How does an antibody grip a surface where opposite charges sit side by side? Our site, on a Gp49 family protein from Pasteurella, places a lysine and two glutamates close together on a helix, with aromatic rings and a short strand nearby. Water already solvates those charges well, so a binder that covers them has to offer suitable partners in return.

All the structures and binding effects we will discuss are predicted by computation, and none is measured.

Here is the target: MKNYLTKEYLESLVVKTEYHRLTQSLTVCVLTLKNGFEVLGQSAVADPNNYNQEIGENIAYEDAFGKIWQLEGYFLKTKISKNQ

And here is the starting antibody Fv: VH: EVQLQESGPSLVKPSQTLSLTCSVTGDSVTSGSWSWIRKFPGNKLEYMGYILPDGNTFYHPSLKSRISITRDTSKNQYYLQLNSVTTEDTATYYCASTLLAVWGAGTTVTVSS VL: DIVLTQSPATLSVTPGDSVSLSCRASQSVGIELHWYQQKSHESPRLLIKYISESVSGIPSRFSGSGSGTDFTLSINSVETEDFGMYFCQQNWKNPRTFGGGTKLEIK

The two are predicted to dock like this:
């Protein structure tokens, strides 16, 4: 096991990507991981007339994916500390 | 050992759709990320897009309205479709594995009337 | 988009020279910076991954360094088979992007 994280590894953990437009302003991304854990990301515009589905989905995805970095970073730190 | 091989036409007329196939051996098309890259005359490389294990795709924004990357798990292949081509799409097209560690041999596509 | 700027565009050297190829990113790419070589009539091949990690089958004369936005591929004692194009590439942010390339050619 590597003592560092890569984007390719984190992308490999995602088994399902979903997008939902919850309101005229709000897009949500749900990433389901291999262990069944779900991670939520979001994007919103102040004016619904500026809504763009493609842009909103990209921002929501990146928001969710950033949380995977944090979760897996914590998990890696825990695993390293147990080997000490 | 993972091996990739591109196939498709070498000549496409402007306004038509370019369709390429990448045949994958030595790994499942659903177990990794699979990419399309092209090299223009003048040695410029463009990362066109990729497909993830869950089927989610990411495309270069300049291609977003014209590009599609799909796969067929029963044939262990993935595909590039590029609509409404112009002469500026003339390039050598490569398929490649995760981290671009393994590349196909490349296929040169000329867009000309 | 993260723009990768490679310099010089062309580097003319004599076999045996040691050289450094520069790649500068328009914003941080973390460790997601990789180097590829493409010789005439060949597919690109991965030389260095994650800034500085060696790749199996690649001669030890190739090394990578850098951090943040400033990265270097070093070739210690260039051999005749090393002439060709060199590209840096980032996976940190979509769209994934390549540098414009450095041509390494015989003086």

Residues are numbered sequentially along each chain, without a standard antibody scheme. Each candidate is made from the best design so far, the parent, and compared with it.

We begin with light-chain R96K, and predicted affinity falls sharply. In the parent, this CDR-L3 arginine forms a salt bridge with target Glu11, while the lysine version has no reliable placement on the target. The charge is unchanged, so the reach and multiple hydrogen-bond donors of arginine probably matter.

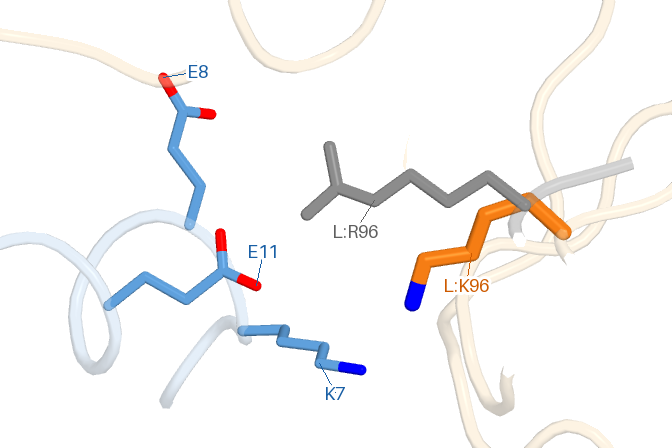
Light-chain R96K is shown with the old side chain in gray, the new one in orange, and target Lys7, Glu8 and Glu11 in blue. The close-ups each come from a single predicted structure, whose polar contacts are dashed; the text goes by what most predictions agree on, which may be fewer bonds.

Heavy-chain L52I, in CDR-H2, ranks far lower. The leucine rests against target Glu11, and with isoleucine the binding arrangement becomes uncertain. Moving the branch point toward the backbone changes the side chain's shape, but the contacts do not explain so large an effect.

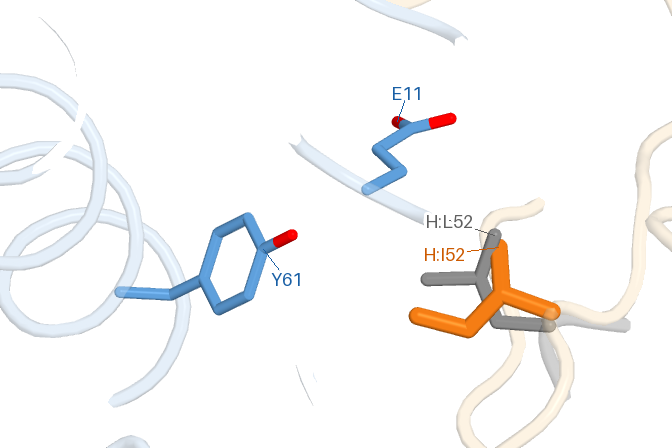
Heavy-chain L52I appears beside target Glu11 and Tyr61.

Now combine heavy-chain Y50S and D54N with light-chain Y50E and K93H. This is a poorer predicted binder. In the parent, heavy-chain Tyr50 hydrogen-bonds to target Glu11, heavy-chain Asp54 to target Thr17, and light-chain Tyr50 to target Glu8. The new contacts cannot be trusted, so we can only suspect that disturbing these bonds is costly.

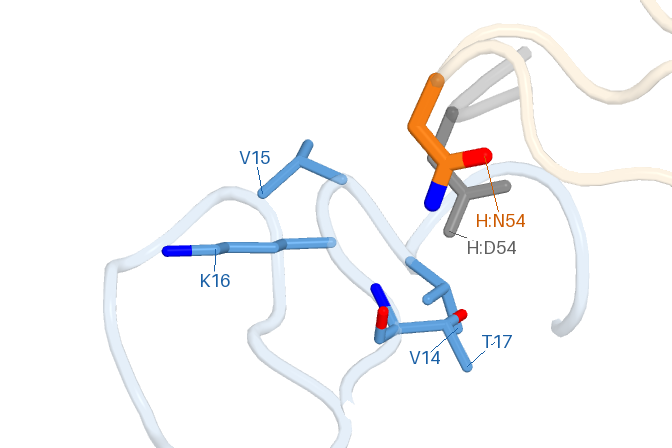
Heavy-chain D54N is overlaid on the parent's pose, near target Val14 through Thr17.

What about a ring in CDR-H2, with heavy-chain L52F? The modelled interaction gets much weaker. No convincing complex emerges, perhaps because a rigid phenyl group fits badly where leucine meets target Glu11.

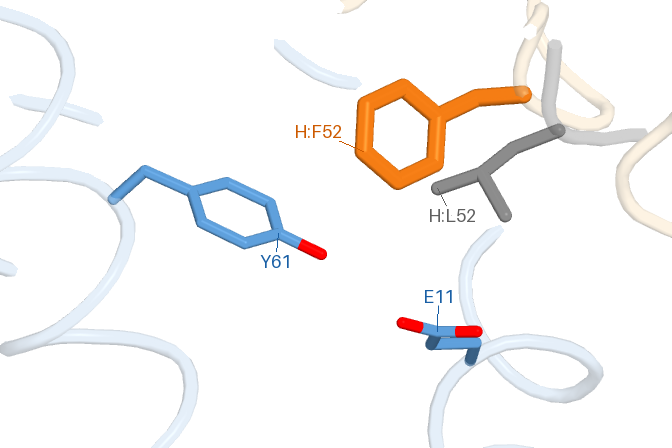
Heavy-chain L52F is drawn with target Glu11 and Tyr61.

Heavy-chain S33R and D54Y, together with light-chain W92I and K93Q, rank far lower. Two small side chains become bulky, and we remove light-chain Trp92, which lies against target Trp69. Crowding or lost aromatic packing could be responsible, but there is no dependable structure to consult.

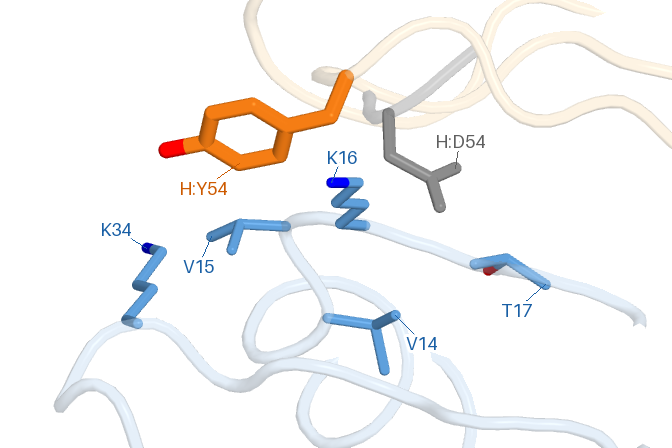
Heavy-chain D54Y is shown with target Val14 through Thr17 and Lys34.

The next candidate redistributes charge through light-chain E32K, Y50K and W92E, and is expected to be a much weaker binder. The original residues hydrogen-bond to the backbone of target Lys7 and to target Glu8, and their replacements yield no clear binding mode. Offering lysines near an acidic residue apparently does not compensate.

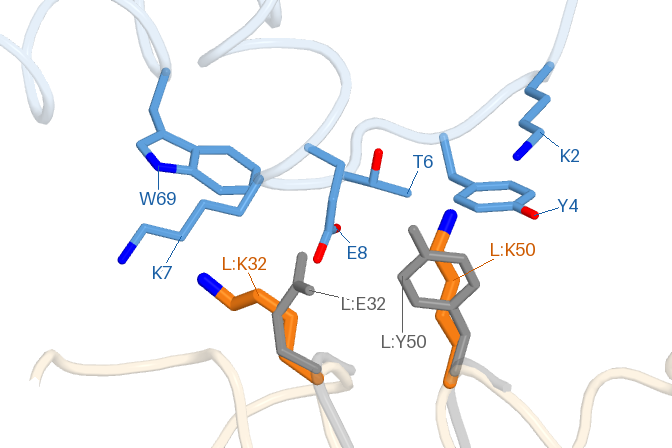
Light-chain E32K and Y50K are laid onto the parent's pose, with target residues including Thr6, Lys7 and Glu8.

With heavy-chain S33R and L52K plus light-chain W92Y and N94T, predicted affinity falls steeply. The parent's packing against target Glu11 and Trp69 involves two of the replaced side chains. This candidate cannot be positioned with confidence, and we cannot separate the four effects. The starting design is still our parent.

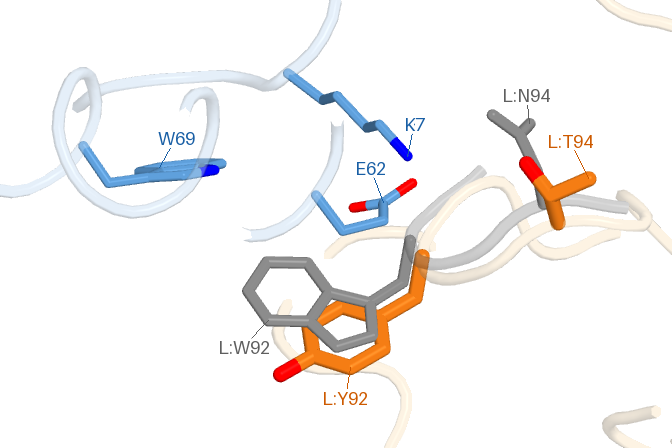
Light-chain W92Y and N94T are superimposed on the parent's pose beside target Lys7, Glu62 and Trp69.

Take heavy-chain L52I and D54A with light-chain Y50D. The modelled interaction gets stronger. Heavy-chain Ala54 gives up the aspartate's hydrogen bonds to target Thr17 but gains a backbone-to-backbone bond with target Val14, while heavy-chain Asn56 now bonds to target Thr17 and Tyr19. In CDR-L2, light-chain Asp50 trades the tyrosine's bond to target Glu8 for a salt bridge with target Lys2 and a hydrogen bond to target Tyr4.

Notice that heavy-chain Ile52, so damaging alone, now sits against target Glu11 as leucine did. Its effect seems to depend on context, and perhaps the smaller alanine nearby lets the loop settle. All three mutations pass into the new parent.

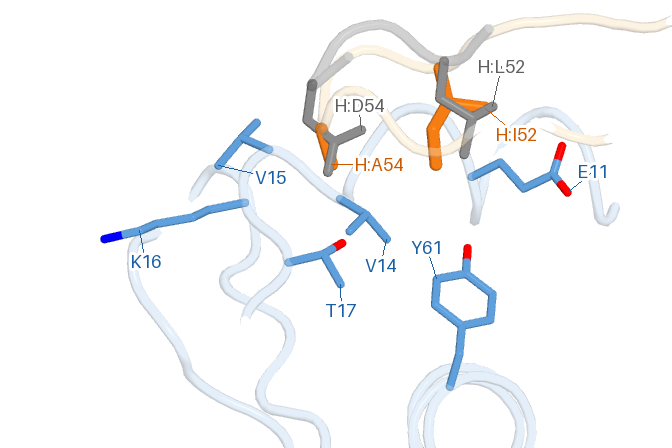
Heavy-chain D54A and L52I appear with target Glu11, Val14 through Thr17, and Tyr61.

Heavy-chain A54E and L99G with light-chain I31N and D50Y make a poorer predicted binder. The antibody docks differently, with heavy-chain Glu54 leaving the strand region to pair with target Lys2. The other three positions lose their steady contacts, including those to target Tyr4 and Glu8. A new salt bridge, then, need not mean a better interface.

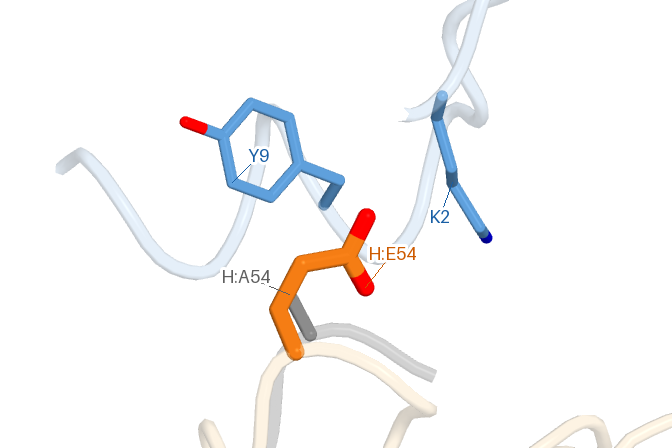
Heavy-chain A54E is shown near target Lys2 and Tyr9, with the parent laid onto the candidate's pose.

Shorten a CDR-L1 side chain with light-chain E32D, and predicted affinity falls. Glutamate reaches the backbone of target Lys7 and Glu8 to make hydrogen bonds, whereas aspartate only grazes target Thr6 and Lys7. One methylene group seems to provide the necessary reach.

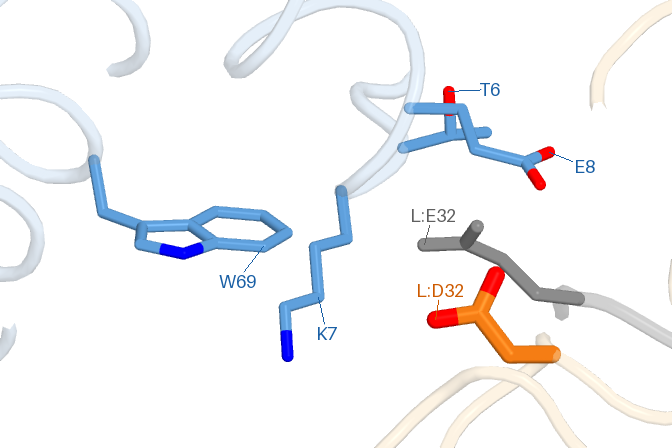
Light-chain E32D is drawn with target Thr6, Lys7, Glu8 and Trp69.

A candidate carrying heavy-chain Y50H with light-chain D50T and N91R ranks far lower. In the parent, these positions supply polar partners for target Glu11, Lys2, Tyr4 and Glu8. Changing them together plausibly disrupts that network, although the new geometry is unresolved.

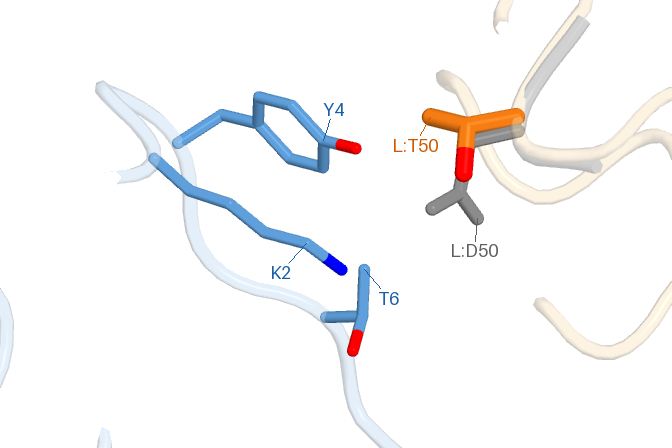
Light-chain D50T is overlaid on the parent's pose near target Lys2, Tyr4 and Thr6.

Next come heavy-chain T98K and light-chain E32S and E53L. The modelled interaction gets far weaker. The replaced residues hydrogen-bond to target Glu8, the helix backbone and target Tyr4, respectively. No credible pose remains, but if aspartate is too short at light-chain position 32, serine may be as well.

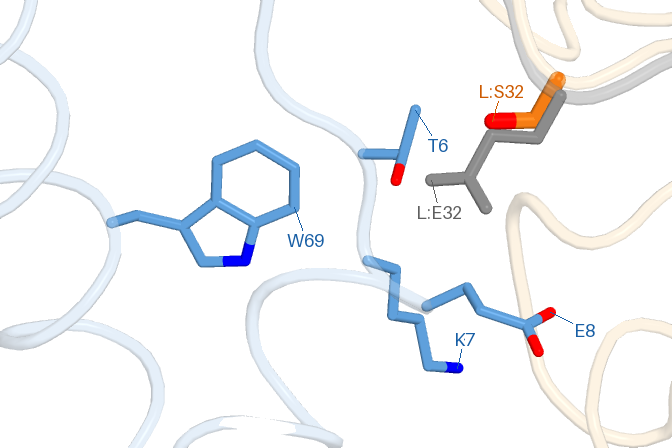
Light-chain E32S is placed on the parent's pose beside target Thr6, Lys7, Glu8 and Trp69.

Heavy-chain F58L and L99R with light-chain K93P give a much poorer predicted binder. In the parent, heavy-chain Phe58 leans on target Tyr61 and heavy-chain Leu99 on target Glu8. Altered packing or a proline-constrained CDR-L3 might be the cause, though the complex is too uncertain to tell.

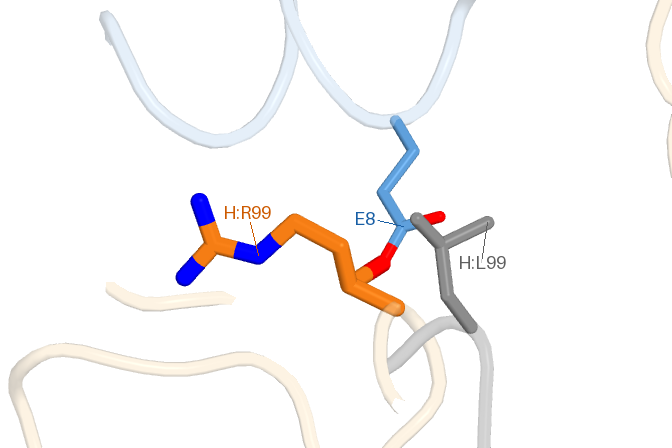
Heavy-chain L99R appears next to target Glu8.

Now consider heavy-chain L99Y alone, in CDR-H3. Predicted affinity is essentially unchanged. Tyrosine keeps the packing and backbone hydrogen bond to target Glu8 and adds a bond to target Thr6. However, heavy-chain Thr98 and light-chain Glu32 each lose a bond to target Glu8. The gains and losses seem to cancel, and the parent stays.

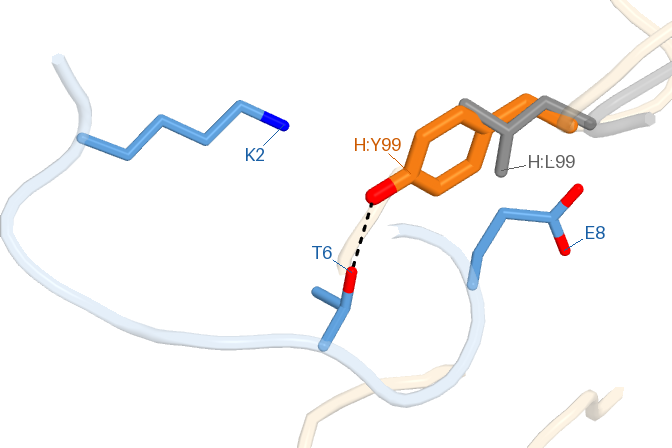
Heavy-chain L99Y is shown with target Lys2, Thr6 and Glu8.

Heavy-chain A54N joins light-chain E32K, N91E and W92Q in a candidate expected to be a far weaker binder. Light-chain Asn91 hydrogen-bonds to target Glu8 in the parent, so a glutamate there could be repelled, and the ring that meets target Trp69 is also gone. Without a settled pose, these remain guesses.

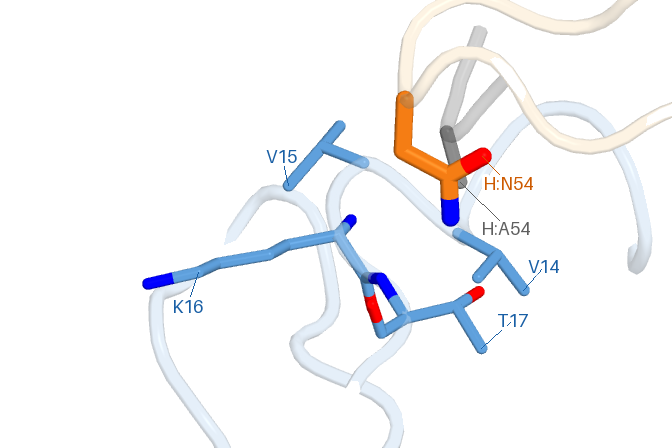
Heavy-chain A54N is superimposed on the parent's pose along target Val14 through Thr17.

Combine heavy-chain A54S and L99Y with light-chain H34N and N91T, and predicted affinity rises. Heavy-chain Ser54 keeps the backbone bond to target Val14 and adds a hydrogen bond to target Thr17, as suits a small hydroxyl side chain. Heavy-chain Tyr99 lies against target Glu8 and Tyr9. Light-chain Thr91 replaces a hydrogen bond to target Glu8 with packing, and light-chain Lys49, in the framework, gains a salt bridge to that glutamate. Light-chain position 34 has no steady contact before or after. We cannot credit any one mutation, and all four enter the parent.

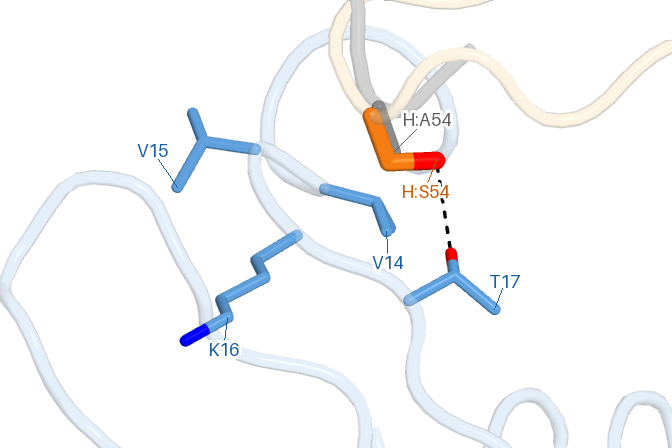
Heavy-chain A54S is drawn with target Val14, Val15, Lys16 and Thr17.

Heavy-chain L100K, in CDR-H3, ranks higher and is kept. Neither leucine nor lysine consistently touches the target, so contacts do not explain the gain. Longer-range attraction to the target's glutamates is one possibility, and a shift in the loop is another.

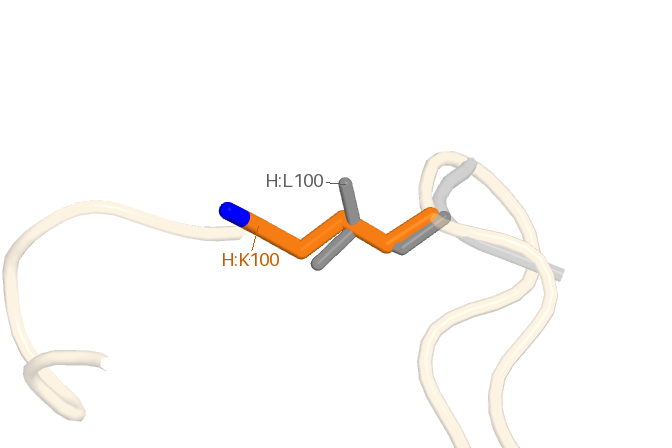
Heavy-chain L100K is shown with no target residue close enough to draw.

That candidate is our best overall, and a far better predicted binder than the start. It carries heavy-chain L52I, D54S, L99Y and L100K, with light-chain H34N, Y50D and N91T.

Its sequence is: VH: EVQLQESGPSLVKPSQTLSLTCSVTGDSVTSGSWSWIRKFPGNKLEYMGYIIPSGNTFYHPSLKSRISITRDTSKNQYYLQLNSVTTEDTATYYCASTYKAVWGAGTTVTVSS VL: DIVLTQSPATLSVTPGDSVSLSCRASQSVGIELNWYQQKSHESPRLLIKDISESVSGIPSRFSGSGSGTDFTLSINSVETEDFGMYFCQQTWKNPRTFGGGTKLEIK

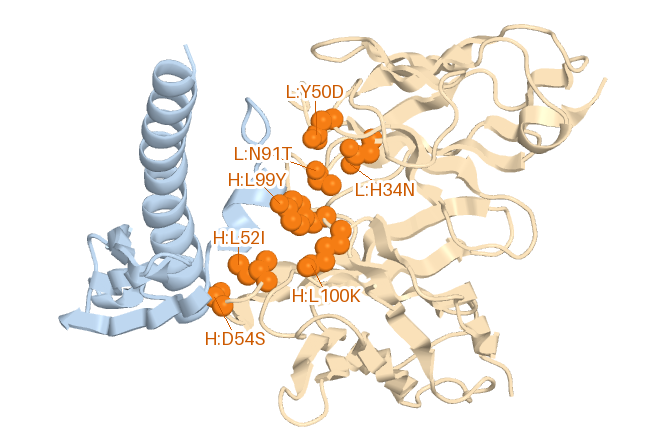
The whole final complex shows the target in pale blue, the binder in pale orange, and side chains that differ from the start as orange spheres.

So what does this target want? At the helix, the predictions favor well-placed cations and hydrogen-bond donors. Light-chain Arg96 bridges target Glu8 and Glu11, supported by light-chain Lys49 and heavy-chain Thr98 and Tyr50, while light-chain Glu32 is long enough to reach the backbone.

Along the strand, they favor a small residue at heavy-chain position 54, with Ile52 and a hydrogen-bonding Asn56 in the same loop. Around the edges, ring meets ring: light-chain Trp92 with target Trp69, heavy-chain Phe58 with target Tyr61, and heavy-chain Tyr99 with target Tyr9. Light-chain Asp50 provides a polar partner for target Tyr4.

The predictions argue against lysine at light-chain position 96, aspartate at light-chain position 32, and isolated swaps to isoleucine or phenylalanine at heavy-chain position 52. Less directly, since these come only in combinations, they disfavor bulk at heavy-chain position 54, charge at light-chain position 91, and loss of light-chain Trp92. Above all, they favor matching reach and shape as carefully as charge.